# Two helices on a greasy patch: designing a binder for a DUF4864 domain

The surface covered here is a largely nonpolar patch on a DUF4864 domain-containing protein from Rhodobacterales, built from helices and the strands beside them, with a few charged residues among the greasy ones. The binder is a 79-residue minibinder that meets it with its first and fourth helices. Everything below is computed, not measured: a structure prediction model supplies the poses, and its scoring of the interface decides how each change is judged.

Target sequence: MRNLISARAFSLVVALALAGPAAAQQAEIAETIQRQMDAFLAEDEGAAFGFASPGIQGLFGTPENFGRMVRDGYPMVWSPGDVRFGKLAERGGLWVQNVYVSDAAGAPHLLEYTMEQIDGRWCIAGVRILEMPEAAV

Starting binder sequence: DKREFAEIIVQAIKRLIKKSKSLSPEKAEELIKELEERYRKAEGNELEVIREFLEELKEILPAEYDIRIEFLIDLLDNQ

A model of the two together, with the target as the first chain:
Amino acid sequence: MRNLISARAFSLVVALALAGPAAAQQAEIAETIQRQMDAFLAEDEGAAFGFASPGIQGLFGTPENFGRMVRDGYPMVWSPGDVRFGKLAERGGLWVQNVYVSDAAGAPHLLEYTMEQIDGRWCIAGVRILEMPEAAV
Amino acid sequence: DKREFAEIIVQAIKRLIKKSKSLSPEKAEELIKELEERYRKAEGNELEVIREFLEELKEILPAEYDIRIEFLIDLLDNQ
């Protein structure tokens, strides 16, 4: 079966495959974060807890304790408005995703999500609130 | 509000210590009693006392616990 592509077409497929995995990875990370935020908006703490890494799940033990932590420490994650995904970078063997989110009052926030992949599944291993850059306002 | 938030973090630290595979049950109990004593004595400095304990715990536990400990430190720093 020589309907498989010339050497040039093979090289093109390899190049697309290399570019595609990075875009697909960012899309998967963004989808995981969005689904957790959607779970909070739906008041489904069980689903939201399920997106947390096993380590974070172990810190809080139950969806209720986890939800209380998020409500108190990350109100813009508990009740997110508009969400936009910024830069994705690798740091120390983990992936770090910048997330711009508005809170319930419409105020903008910049978050740094630490992402861990376990058995092919993306999990949220941490969130840090960053100061907004002056130009991003 | 502030005290309720501090209690959430103290319980998370206790769970971390109890679930640690690198600590004997006796050492885990010792660390928990030390945390509880420092927290009781804090008298308005609860978050600072907890933060200091987390930095010490980071030196005691293996590096694999750093991400969870740093998460708790960052959570305190957001207050």

In the starting design, helix 1 of the binder sets A12 and L16 against the target's L59, while R15 hydrogen-bonds to the backbone of L59. On helix 4, F71 touches the target's I56, F60, M69 and G126, L72 meets L59, and L75 meets M69 and Y74. Near the end of that helix, D74 sits by the target's R128. Each round changes two binder residues in the working design, the best found so far.

1. What happens if two leucines facing the target's L59 change together, L16M on helix 1 and L72A on helix 4? Predicted affinity drops sharply, and the starting design stays. Both leucines touched L59 before; afterwards the model settles on no trustworthy placement, so there are no new contacts to read. Alanine offers L59 less nonpolar surface, which may contribute, but the pair cannot be separated.

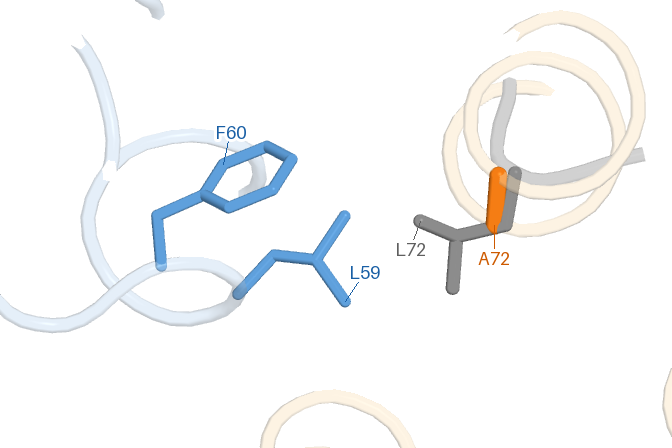
L72A on the binder, with the target's L59 and F60. In every panel, a dashed line is a polar contact in that particular model; the text follows the consensus of the predictions, so the two can differ.

2. Can the end of helix 4 take D74P together with N78S? Predicted affinity decreases greatly, so neither substitution is kept. D74 had touched the target's R128 and N78 its I129; P74 now touches Y74 of the target, and S78 touches D72. Elsewhere, the binder's R15 loses F60 and its I67 loses L94. Proline fits poorly inside a helix, which may explain part of the damage.

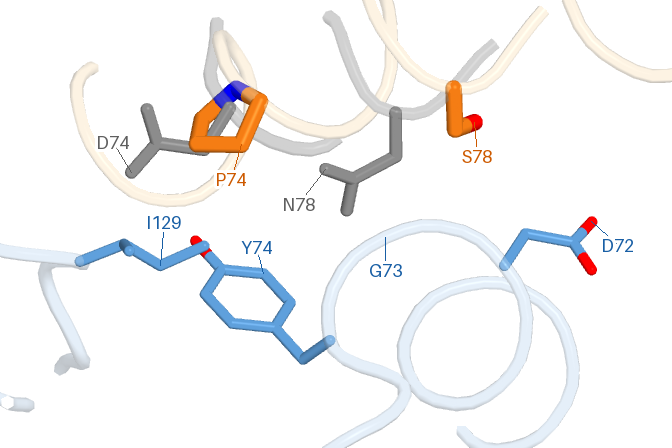
D74P and N78S, with the old binder laid onto the new pose, near the target's D72, G73, Y74 and I129.

3. What do L47F on helix 3 and E70D on helix 4 do, given that neither residue has a steady contact with the target? Predicted affinity increases, and both substitutions join the working design. Phenylalanine and aspartate make no steady contact at these positions either, so the interface does not explain the gain, nor does it show which change matters.

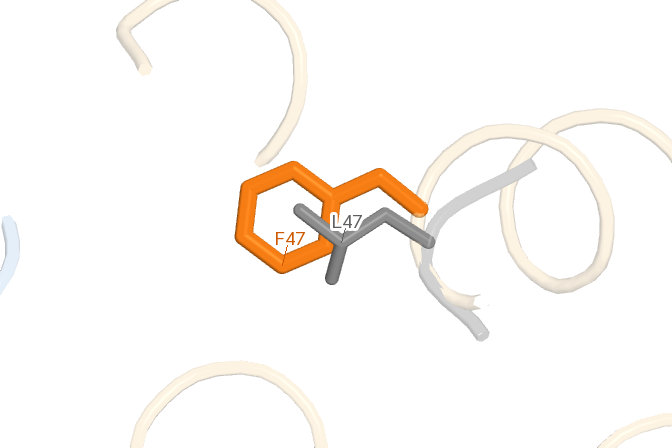
L47F on helix 3 of the binder, with no target residue close enough to be drawn.

4. How does helix 4 respond to R68M and L75W? Predicted affinity falls a long way, and the working design is unchanged. M68 keeps the target's G55 but loses L59. W75 holds M69 and Y74, adds G73 and hydrogen-bonds to the backbone of M69. Meanwhile the binder's F5 loses G73 and its L16 loses L59. Tryptophan's bulk may be displacing these neighbors, at a cost its own new contacts do not repay.

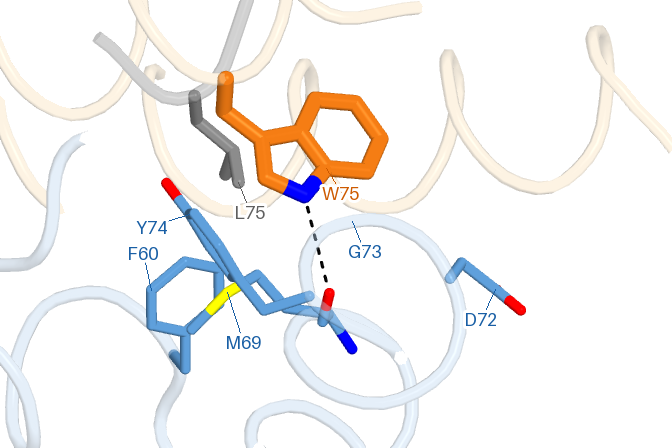
L75W on the binder, with the target's F60, M69, D72, G73 and Y74.

5. Do the close replacements R15K and L72I suit the area around the target's L59? The model predicts much weaker binding, and the working design stands. R15 had hydrogen-bonded to the backbone of L59 and touched F60, while L72 also met L59. With both changed, the pose is too uncertain to interpret. Lysine keeps the positive charge and isoleucine stays nonpolar, so neither charge nor polarity accounts for the loss.

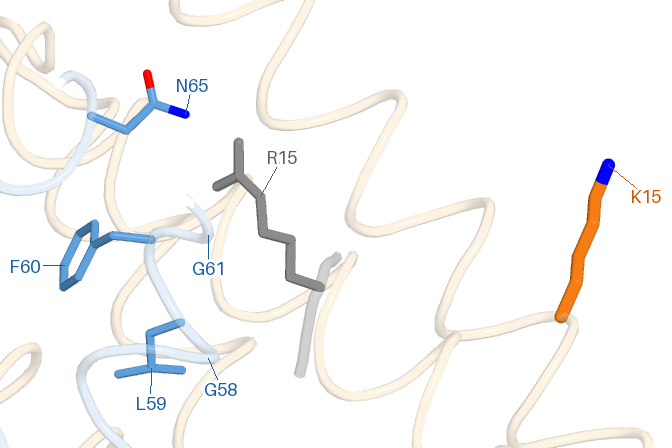
R15K, with the variant laid onto the earlier design's pose, near the target's G58, L59, F60, G61 and N65.

6. What if I9L and Q11N are made on helix 1, at two positions without steady target contacts? Predicted affinity is essentially unchanged, and the substitutions are not carried forward. Neither new side chain gains a steady contact. Both swaps are also mild, one nonpolar residue for another and one polar amide for another, which fits the flat result.

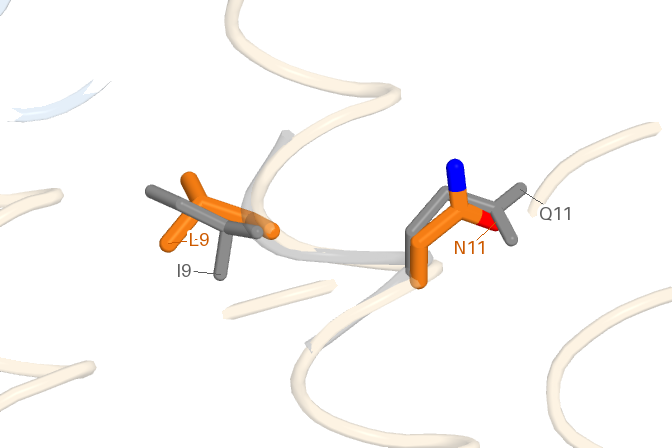
I9L and Q11N on helix 1 of the binder, with no target residue close enough to be drawn.

7. Can R15N and R68F replace two arginines, one on each contacting helix? Predicted affinity stays about level, so the working design keeps its arginines. N15 still hydrogen-bonds to the backbone of the target's L59, though it no longer reaches F60. F68 touches G55 and L59, just as R68 did. The binder's F71 gains L59 while its I67 loses L94. Asparagine's polar side chain probably helps by preserving the hydrogen bond.

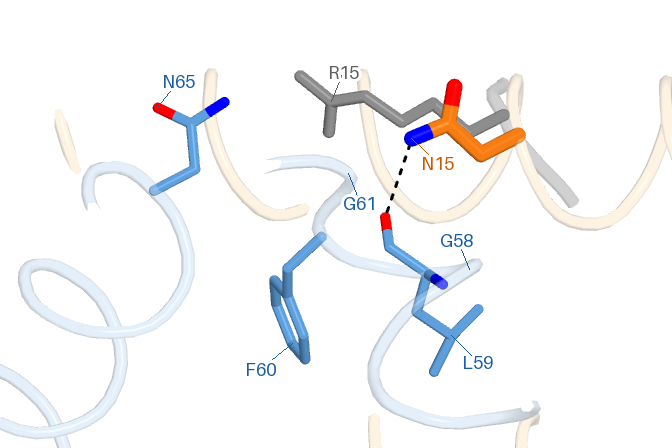
R15N on the binder, with the target's G58, L59, F60, G61 and N65.

8. What do L16F and D74M bring? Predicted affinity declines steeply, and both are dropped. F16 still touches the target's L59, and M74 reaches V127 as well as R128. The binder's E4 even gains a salt bridge with R71 of the target. Against that, A12 loses L59, I67 loses L94, and F71 trades M69 for L59. The larger ring at position 16 may crowd its neighbors, but the pair leaves that open.

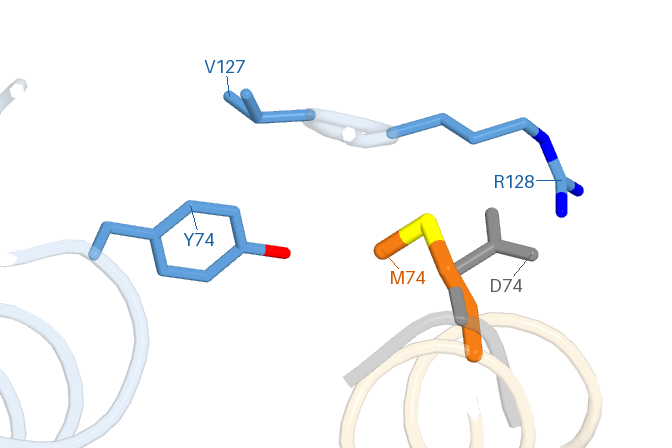
D74M on the binder, with the target's Y74, V127 and R128.

9. How do two nonpolar side chains, R15L and L75I, fare? The predicted loss of affinity is large, and the working design remains. L15 makes only slight contact with the target's G58 and L59; its nonpolar side chain cannot replace arginine's hydrogen bond, a likely part of the cost. I75 keeps M69 and Y74 and adds F60, while the binder's F71 gives up F60 and gains V127.

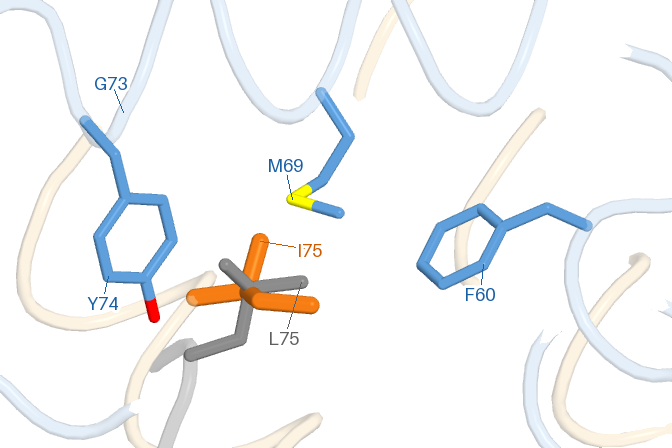
L75I on the binder, with the target's F60, M69, G73 and Y74.

10. What if R15K is paired with F71H, in the middle of helix 4? Predicted affinity collapses, and neither change is retained. F71 had touched the target's I56, F60, M69 and G126; the new pose is too unsure to show what H71 does. Histidine is aromatic too, but more polar, so it is probably a poorer match for this mostly nonpolar group.

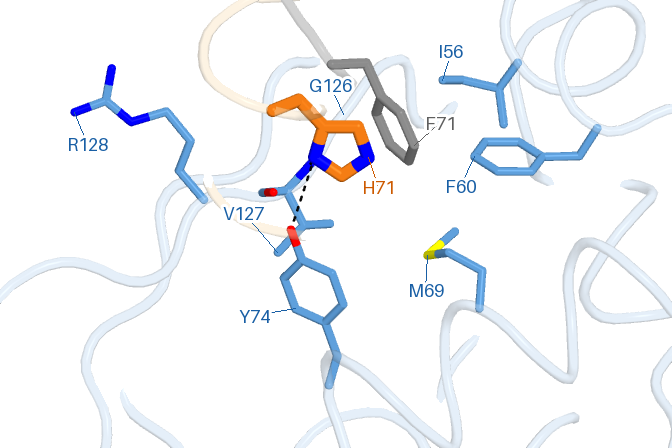
F71H on the binder, with the target's I56, F60, M69, Y74, G126, V127 and R128.

11. Can helix 4 trade size between two positions, with I67A and L75F? Predicted affinity is far lower, and the working design carries on as it was. I67 had touched the target's L94 and A125, and L75 its M69 and Y74. No dependable placement emerges for the variant. Alanine leaves less nonpolar surface to cover L94 and A125, one possible reason.

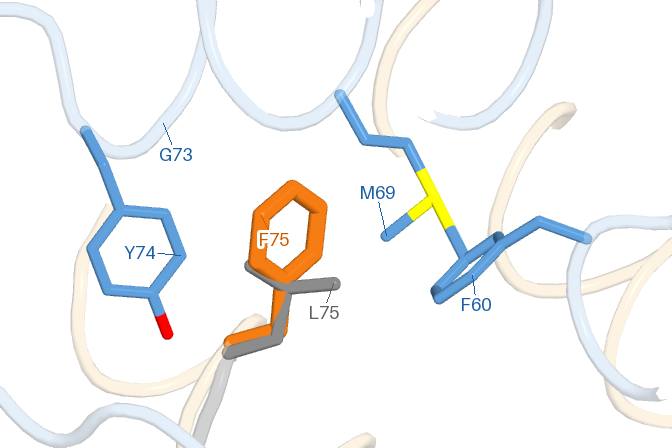
L75F on the binder, with the target's F60, M69, G73 and Y74.

12. What follows from Q11N on helix 1 and R68L on helix 4? Predicted affinity improves, and both substitutions enter the working design. N11 has no steady contact, like Q11 before it. L68 keeps the target's G55 and L59 and adds I56, and the binder's F71 gains L59. An uncharged, nonpolar side chain plausibly suits these neighbors better than arginine, though the two changes were not tested apart.

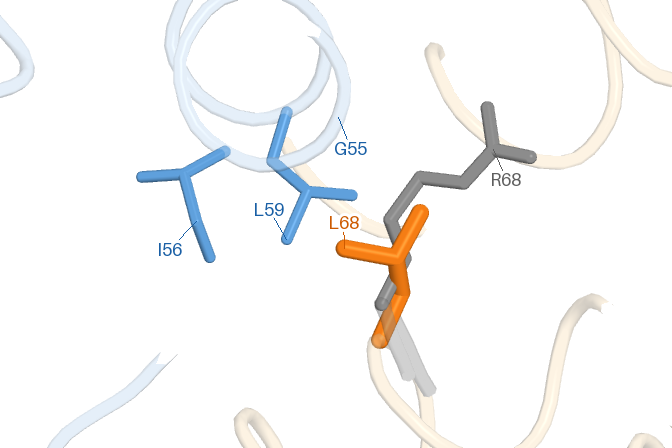
R68L on the binder, with the target's G55, I56 and L59.

13. Is there room for A12V on helix 1 alongside L72M on helix 4? The model predicts a severe loss of affinity, and the working design is kept. A12 had touched the target's L59 and F60, and L72 its L59. Once both change, the pose cannot be trusted. Valine is bulkier than alanine, so crowding against L59 and F60 is a reasonable suspicion, but not a demonstrated one.

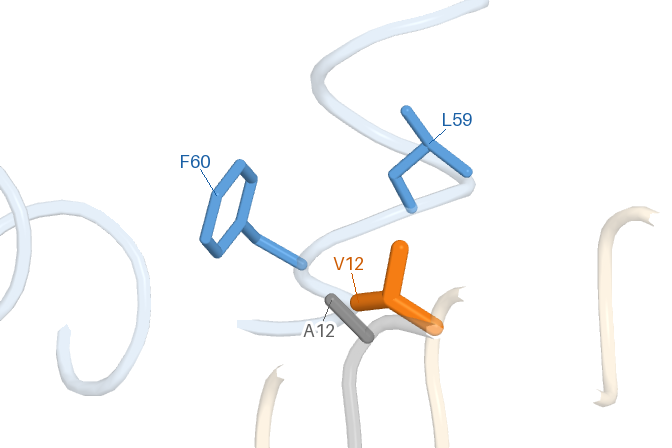
A12V on the binder, with the target's L59 and F60.

14. What do two smaller side chains, D74S and L75A, do near the end of helix 4? Predicted affinity rises, and both become part of the working design. S74 still touches the target's R128 and adds a hydrogen bond to the backbone of I129. A75 keeps M69 and Y74 and gains G73. The binder's F5 and I9 now reach M69 and its I67 reaches T114, while F71 loses L59. E4 also no longer sits near the like-charged D72. The smaller residue at 75 may let the helices settle closer.

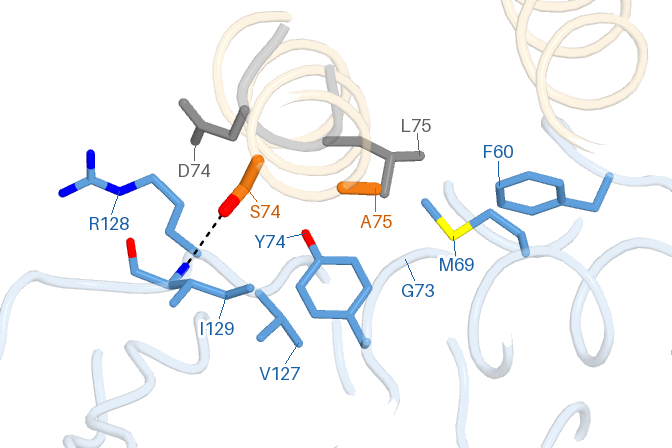
D74S and L75A on the binder, with the target's F60, M69, G73, Y74, V127, R128 and I129.

15. Would tyrosines work at both ends of this interface, as E4Y and S74Y? Predicted affinity drops heavily, so both are rejected. E4 had formed a salt bridge with the target's R68; Y4 still touches R68, but has no negative charge to offer it. Y74 of the binder hydrogen-bonds to R128 yet loses the backbone of I129. The binder's A75 loses G73, and N78 and Q79 lose their hydrogen bonds to the backbones of G73 and D72.

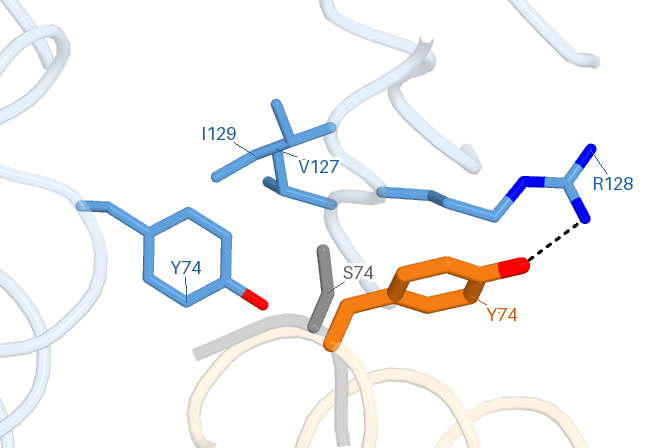
S74Y on the binder, with the target's Y74, V127, R128 and I129.

16. How does the working design take L68K and S74D, which put charge at two helix 4 positions? Predicted affinity is much reduced, and the working design holds. K68 keeps the target's G55 and L59 but loses I56. D74 has only a weak brush with Y74 and R128, without the hydrogen bond to I129. The binder's I9 loses M69, and I67 loses T114 and A125. Lysine's charge is probably a poor fit beside nonpolar I56 and L59.

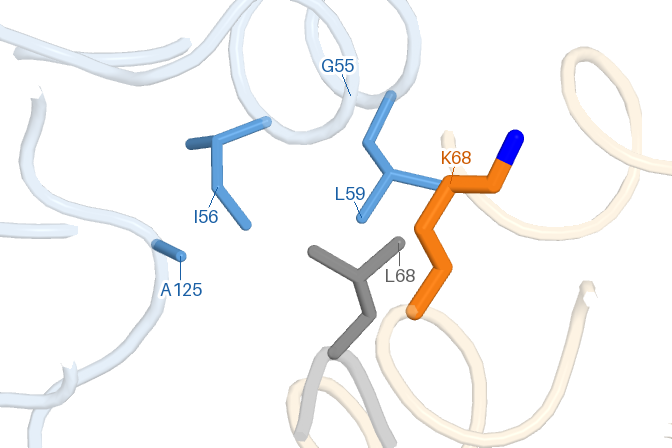
L68K on the binder, with the target's G55, I56, L59 and A125.

The best design overall is therefore the one from round 14, carrying L47F, E70D, Q11N, R68L, D74S and L75A. Its predicted affinity is far above that of the starting design, and its modelled interface is confident.

Final binder sequence: DKREFAEIIVNAIKRLIKKSKSLSPEKAEELIKELEERYRKAEGNEFEVIREFLEELKEILPAEYDILIDFLISALDNQ

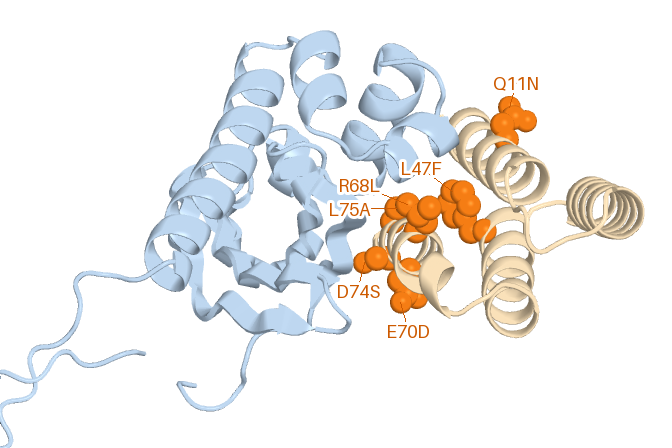
The whole final complex, with the target in pale blue, the binder in pale orange and the side chains that differ from the start as orange spheres.

What does this target want from a binder? The predictions favor a nonpolar core on two helices. F71 is its center, touching the target's I56, F60, M69, Y74 and V127, and the one polar swap tried there fared badly. L16 and L72 cover L59; every replacement tried at either position lost, even similar nonpolar ones, though always alongside another change. I67 lies against T114 and A125, where the predictions favor keeping its bulk.

Size matters at the tighter spots. Alanine is favored at 12 and 75: valine at 12 lost, as did tryptophan, isoleucine and phenylalanine at 75, all in pairs. At 68, leucine looks best beside G55, I56 and L59. Phenylalanine there was neutral, while methionine and lysine came in losing pairs.

Polar side chains earn their place at the edges. E4 pairs with the target's R68, S74 and N78 hydrogen-bond to the backbones of I129 and G73, and D70 now lies near R128. Position 15 tolerates asparagine, but lysine and leucine appeared only in losing pairs. The predictions advise against proline, methionine or tyrosine at 74, and against lysine at 68. The gain from L47F and E70D is a reminder that some predicted improvements have no visible cause at the interface.